# Side-chain swaps in a minibinder against a CheW-like domain-containing protein

The target, a CheW-like domain-containing protein: MSSSRKKVILRTTADATLSGYLPLAGLIENDSVSLLDLSGRVIAIPLASVKTICYVRDFNLTDTLNPERLTRRTFLARPRTEGLWLRITFASGDQLEGLAPLDLSLLDALIHDRGLYLIPPDIRSNTQRLFVPHAAMTGLQLLGVITSPSKAAPAPKPTRPDQNDLFPPND

The starting binder, 65 residues long: SRLREAFGEPAPGTLQVLALARSGDEAERYFLELKVEARQYEGYSYAARRVSDDEIIYALTLPLN

The predicted pose of the binder on its target:
């Protein structure tokens, strides 16, 4: 069990930010997030009002617009790190790409978890990892499945024939 | 939005997962596994639509609550 709290910046669906501390796991109870704020008070934030929870190196308290420094929101090219390459669309129309663990059953996570953890595109920025509640998403796209580079040993260039309709809708 | 045009808008209170994949690639295999897994749950819907000789758009629609 994790007993430590990590620095976070929580952004609401109204685009307000709250800085404080949350654990890496078990952060949701009774459809709420119990944020320990910087004054030492616990604030209950309804999960339905959460857009993102960014796990950050620094609070950047002098930056009132983008303290989480989540500035690069998409990958410039196909990611080189293993994972599920996802794109999330929010109600505002904002988009955010990230990597989820390669072994994640995406369907099981969508059904049993309350959101997805992502590694953002710029790992050198303030945000190292973020949580996006499912309720904040209006769209989710799987852009690719990124496997280990050792698995990329030169296979024959696939002009693989006849993969059309391999998975007909009949079960 | 080519993906949205292929499947229309999902029902309110649902989340639609979309993928554009080439035949035989990793994304297609992953989405096939999702199809098989999704049969265990109520209220899901799965669709696949070919959009060119080697490209298929997949959609999985799930209730959110």
């Amino acid at each position: 069990m994790s007993s430590s709290r990590k620095k976070v910046i929580l952004r609401t669906t109204a685009d307000a930010t709250l800085s404080g501390y949350l654990p890496l796991a078990g952060l949701i109870e009774n459809d709420s997030v119990s944020l320990l704020d910087l004054s030492g008070r616990v604030i209950a934030i309804p999960l339905a009002s959460v857009k993102t929870i960014c796990y950050v190196r620094d609070f950047n308290l002098t930056d009132t617009l983008n303290p989480e420094r989540l500035t690069r929101r998409t990958f410039l090219a196909r990611p080189r790190t293993e994972g599920l390459w996802l794109r999330i669309t929010f109600a505002s129309g904002d988009q955010l790409e990230g990597l989820a663990p390669l072994d994640l059953s995406l369907l099981d996570a969508l059904i049993h978890d309350r959101g997805l953890y992502l590694i953002p595109p710029d790992i050198r920025s303030n945000t190292q990892r973020l949580f996006v509640p499912h309720a904040a998403m209006t769209g989710l796209q799987l852009l690719g499945v990124i496997t280990s580079p050792s698995k990329a040993a030169p296979a024959p260039k696939p002009t693989r024939p006849d993969q059309n309709d391999l998975f007909p809708p009949n079960d | 939005s080519r993906l949205r045009e292929a499947f229309g808008e999902p029902a309110p209170g649902t989340l639609q997962v979309l993928a554009l994949a080439r035949s035989g690639d990793e994304a297609e295999r992953y989405f096939l596994e999702l199809k098989v897994e999704a049969r265990q749950y109520e209220g899901y819907s799965y669709a696949a639509r070919r959009v060119s000789d080697d490209e298929i758009i997949y959609a999985l629609t799930l209730p959110l609550n």

The site is largely hydrophobic. The binder's first strand pairs with a target strand through backbone hydrogen bonds from binder Leu18 to target Leu140 and Leu142. Its second helix lies against target Leu84, Leu107 and Val145, and the following loop reaches target Ile111 and His112. All structures and binding effects here are computed, not measured.

## L15H and R29H

Together, L15H and R29H are predicted to weaken binding greatly. In the first strand, binder Leu15 originally rests against target Met137 and Leu140, while binder Arg29, in the second helix, has no lasting contact. The variant cannot be placed reliably on the target, possibly because polar histidine suits that greasy patch poorly. The starting design remains the current lead.

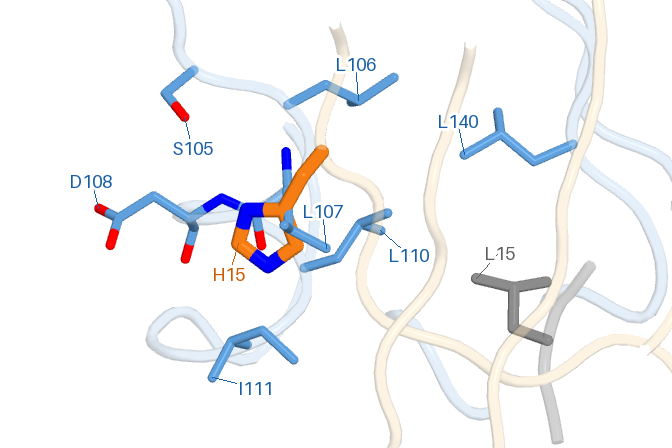
L15H is overlaid on the earlier pose near target Leu110 and Leu140, with the old side chain gray, the new one orange and target residues blue. Throughout, dashed lines are the polar contacts of just the one model drawn; the description keeps to bonds found in a majority of the models.

## L3F and E33Q

The swaps L3F and E33Q are predicted to boost binding substantially. In the binder's first helix, Phe3 meets target Gln141, as leucine did. In the second, Gln33 settles against target Leu104, where glutamate had no stable partner. Binder Leu15, Leu18 and Leu34 also pick up target Leu110, Gln141 and Leu106, respectively.

A neutral amide may sit beside leucine more easily than a charge does, and the ring offers a broader surface, but neither swap is tested alone. Both are carried forward.

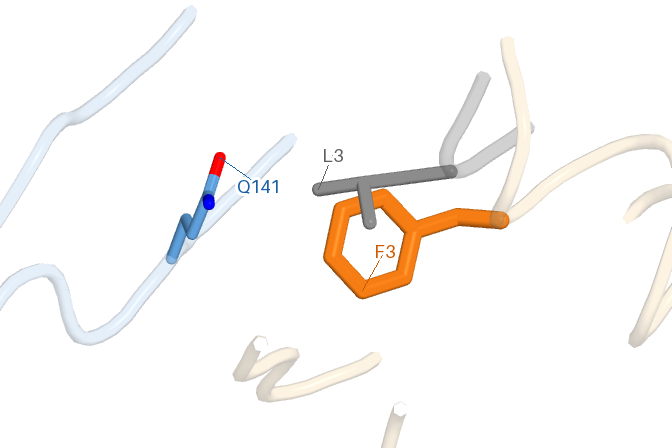
L3F is shown beside target Gln141.

## L15F, E37R, A38L and D53V

Combining L15F, E37R, A38L and D53V is predicted to impair binding. Binder Phe15 keeps leucine's partners and adds target His134, Thr138 and Gly139. On the second helix, Arg37 forms a salt bridge with target Asp108 and Leu38 leans on target Leu107, while loop position 53 stays uninvolved. The added contacts do not explain the loss, though a shifted pose suggests that the bulkier side chains disturb the fit.

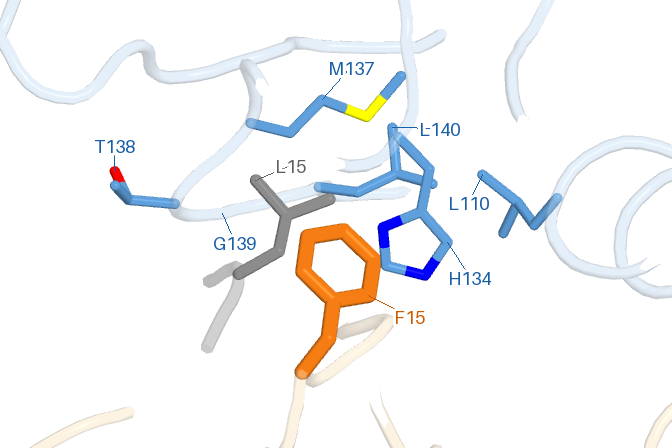
L15F appears among target Leu110, His134, Met137 and Leu140.

## L34I, E37W, A38I and Y41K

A variant with L34I, E37W, A38I and Y41K is predicted to diminish binding sharply. In the current lead, binder Tyr41 hydrogen-bonds to target Asp108 and covers target Ile111; lysine does neither. On the binder's second helix, Ile34 retains target Leu107 but loses Leu106, and Ile38 finds no partner. Binder Trp37 reaches target Leu107 and Ile111, apparently without making up for those losses.

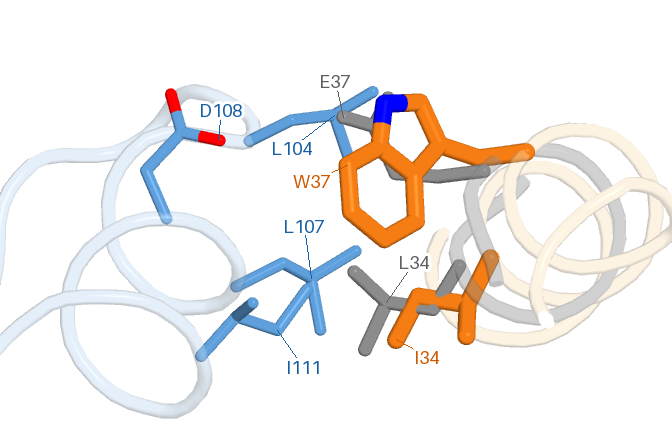
E37W and L34I are shown near target Leu107 and Ile111, with the old binder overlaid on the new pose.

## V17I, L18Y, Y30I and R50N

The set V17I, L18Y, Y30I and R50N is predicted to weaken binding. Binder strand positions 17 and 18 keep their partners, including the backbone hydrogen bonds, and position 50 remains unengaged. The conspicuous change is at binder Tyr30, which spans target Leu84, Asp103, Leu104 and Val145 and hydrogen-bonds to the Asp103 backbone. Isoleucine, shorter and without a hydroxyl, reaches only target Leu142, a plausible source of the decline.

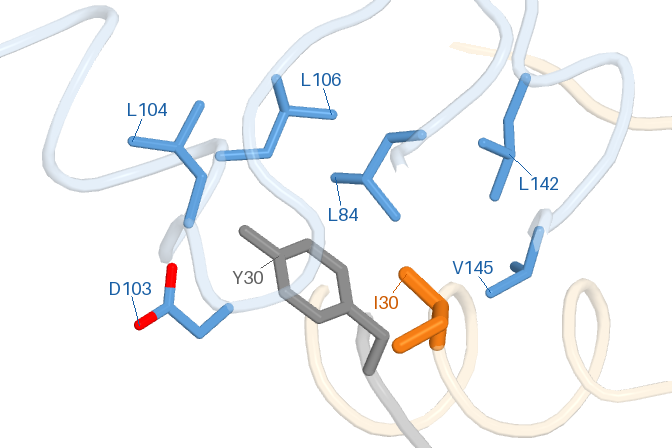
Y30I is shown with target Leu84, Asp103, Leu104, Leu142 and Val145.

## D25S and A27V

With D25S and A27V, predicted binding is essentially unchanged. Binder Ala27, in the second helix, only grazes the target, whereas valine fits against target Leu142 and Gly144. Loop position 25 has no persistent contact either way. As the pose moves, binder Leu15 loses target Leu110 and Leu140, so gains and losses may cancel. The variant is set aside.

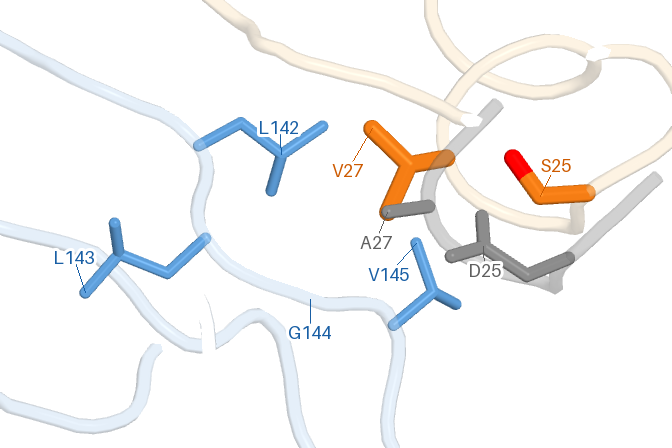
A27V and D25S are shown with target Leu142 through Val145.

## V17I, A27V, Q40K and Y44F

Introducing V17I, A27V, Q40K and Y44F is predicted to strengthen binding. Binder Ile17, one carbon larger than valine, trades target Leu140 for Leu106 and Leu110 as the pose adjusts, and binder Val27 again meets target Leu142 and Gly144. Binder positions 40 and 44 make no lasting contact before or after.

Fuller hydrophobic packing is a reasonable explanation. Yet V17I and A27V each appeared earlier in variants that brought no gain, so the combination may matter. All four swaps join the current lead.

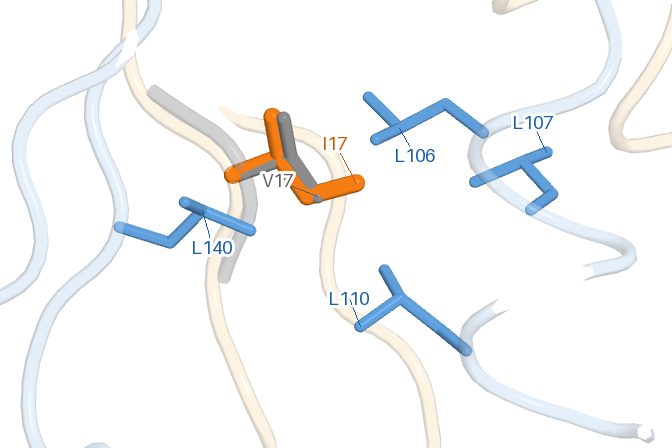
V17I sits among target Leu106, Leu107, Leu110 and Leu140.

## Q16W and Y46Q

Pairing Q16W with Y46Q is predicted to diminish binding. Binder Trp16 forms a backbone hydrogen bond with target Leu140, which glutamine only brushed, while position 46 in the second strand stays out of contact. The binder shifts, and its Ile17 and Leu62 lose target Leu106 and Leu107, respectively. That packing may be worth more than the new bond.

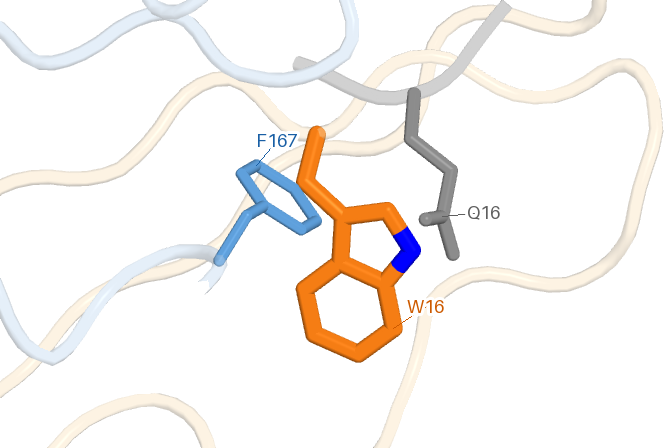
Q16W is shown with target Phe167.

## S1D and D25S

S1D and D25S are predicted to leave binding about the same. Both lie in binder loops, and neither the old nor the new residues engage the target steadily. Moving a negative charge between such positions seems to matter little, and the current lead stands.

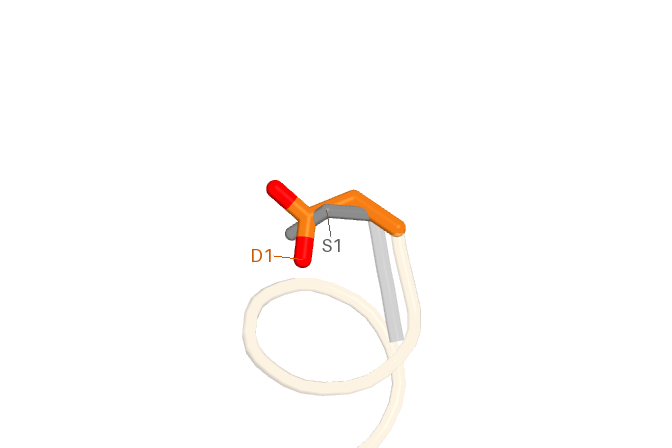
S1D is shown with no target residue close enough to draw.

## F31L and Y41F

The swaps F31L and Y41F make no clear difference to predicted binding. Binder Leu31, in the second helix, rests on target Leu142, which phenylalanine scarcely reached. Binder Phe41 gives up the hydrogen bond to target Asp108 but still covers target Leu107 and Ile111. The ring may therefore matter more than the hydroxyl, although F31L could be compensating. Neither swap is kept.

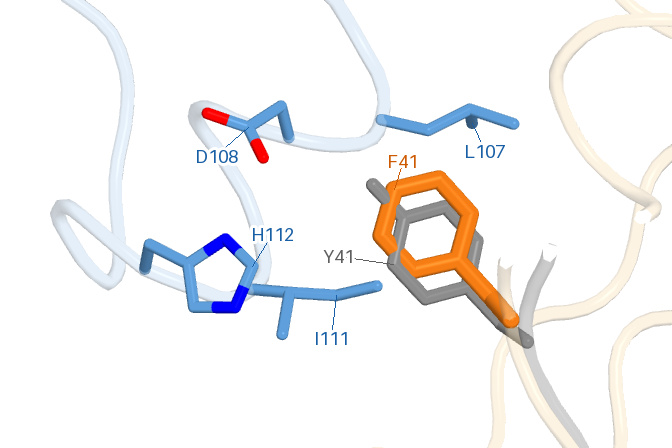
Y41F faces target Leu107, Asp108, Ile111 and His112.

## L32R and I57A

After L32R and I57A, modelled binding holds roughly level. Binder position 32, in the second helix, and position 57, in the third strand, have no regular target partner in either design. That fits the neutral result, and the current lead is retained.

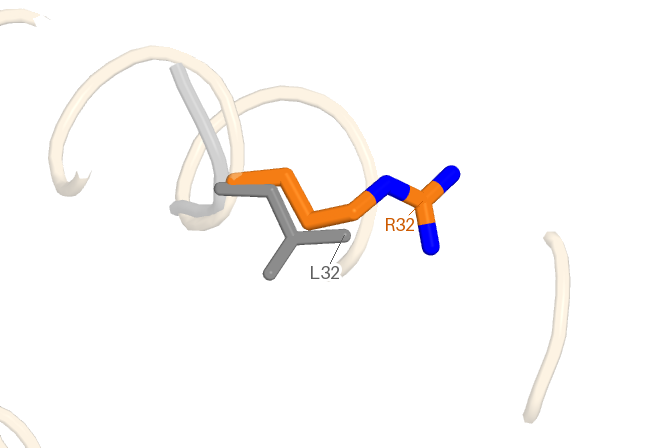
L32R is shown with no target residue in drawing range.

## E26R and L34F

E26R with L34F is predicted to impair binding severely. On the binder's second helix, Glu26 only skims target Val145, while Leu34 nestles against target Leu106 and Leu107. The variant yields no trustworthy arrangement, so its contacts are unknown. A rigid ring may crowd the space that leucine fills, but the charge reversal could also contribute.

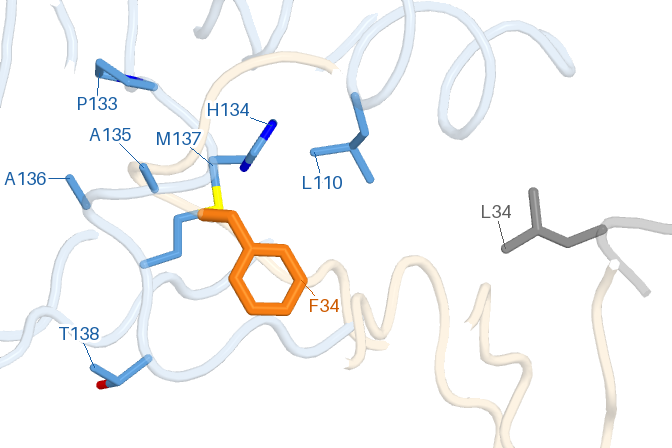
L34F is overlaid on the earlier pose, with target Leu110 and Pro133 through Thr138 drawn.

## E37D and L60Q

The pair E37D and L60Q is predicted to weaken binding markedly. Binder Glu37, in the second helix, and Leu60, in the third strand, both touch target Leu107 in the current lead. The variant has no dependable placement. Shortening one side chain and making the other polar probably leaves that target leucine less well covered.

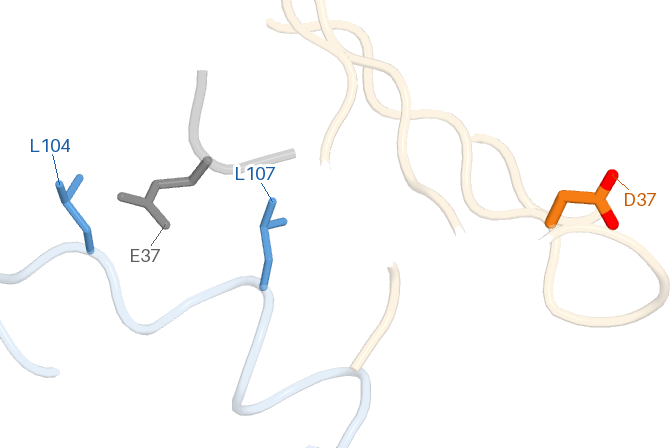
E37D is overlaid on the earlier pose beside target Leu104 and Leu107.

## F3N, A19W, Y30I and L34W

Making F3N, A19W, Y30I and L34W at once is predicted to diminish binding greatly. Binder Asn3 hardly reaches target Gln141, and Ile30 keeps only target Val145 from tyrosine's broad footprint. Binder Trp19 and Trp34 both press on target Leu142, with Trp34 giving up target Leu107. Binder Ile17 also leaves target Leu106 and Leu110, suggesting that the large rings displace the binder from the target helix.

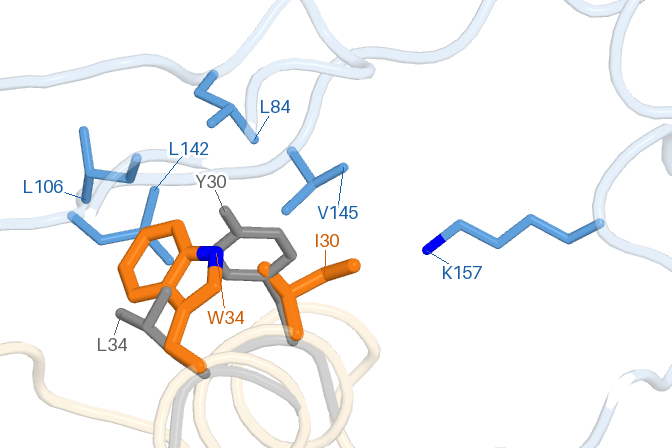
Y30I and L34W appear near target Leu84, Leu106, Leu142 and Val145, with the old binder overlaid on the new pose.

## R2E and Q33E

R2E and Q33E are predicted to impair binding heavily. Binder Arg2, in the first helix, has no steady partner, whereas Gln33 lies against target Leu104. No convincing pose emerges for the variant. Glutamate is again on the losing side of a comparison at position 33, perhaps because target Asp103 and Asp108 disfavor extra negative charge, but R2E may share the blame.

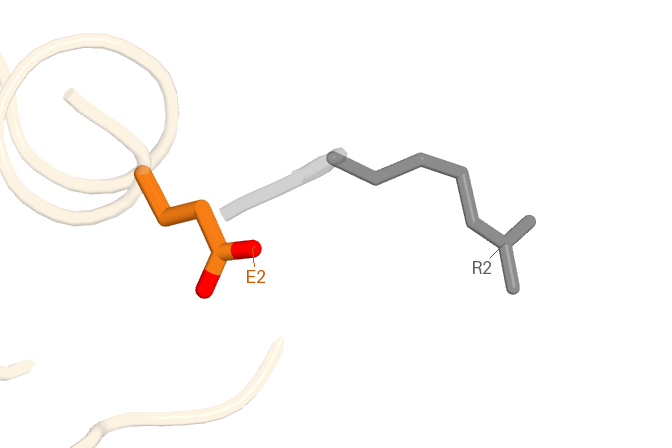
R2E is overlaid on the earlier pose, with no target residue near enough to draw.

## F3Y, L15Q, V27Y and E37Y

The combination of F3Y, L15Q, V27Y and E37Y is predicted to weaken binding by a wide margin. Binder Tyr3 loses target Gln141, and Gln15 abandons target Leu110, Met137 and Leu140 for a hydrogen bond to His134. Binder Tyr27 and Tyr37 add hydrogen bonds to the target's Leu143 backbone and Asp108, but position 37 releases target Leu107. Such bonds compete with water and may not repay the lost hydrophobic burial.

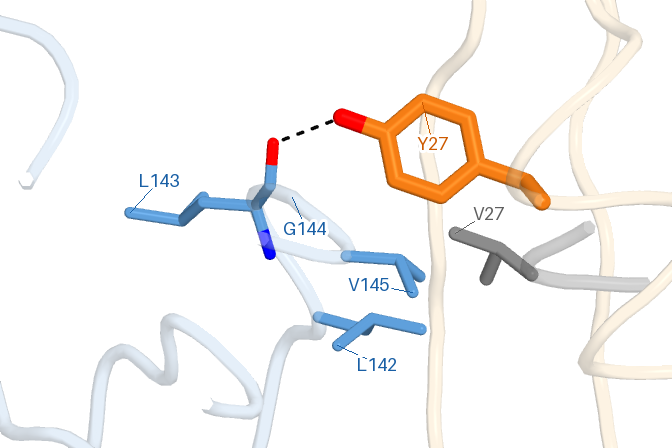
V27Y lies alongside target Leu142 through Val145.

## The design with L3F, V17I, A27V, E33Q, Q40K and Y44F

The best design overall carries these six swaps, which together are predicted to improve binding greatly over the start.

Its sequence: SRFREAFGEPAPGTLQILALARSGDEVERYFLQLKVEARKYEGFSYAARRVSDDEIIYALTLPLN

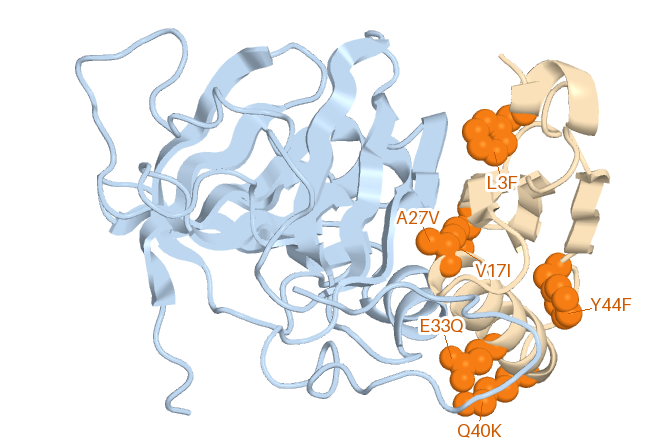
The whole complex shows the target in pale blue and the binder in pale orange, with side chains that differ from the start as orange spheres.

## What this target wants from a binder

The predictions favor a paired strand surrounded by well-fitted hydrophobic side chains, though grouped swaps make each position's preference an inference. Binder Leu18 supplies the backbone pairing with target Leu140 and Leu142. Medium-sized aliphatic residues suit the surroundings: binder Leu15 and Ile17 toward target Leu110, Val27 toward target Leu142, and Leu34, Leu60 and Leu62 around target Leu107, helped by binder Glu37.

The favored binder also has tyrosine at 30 for broad packing and a hydrogen bond, an aromatic ring at 41, phenylalanine at 3 and neutral glutamine at 33. The predictions argue against polar residues at 15 or 60, large rings at 34, negative charge at 33 and loss of the rings at 30 or 41. They give little reason to add bulk or hydrogen bonds at the expense of existing hydrophobic packing.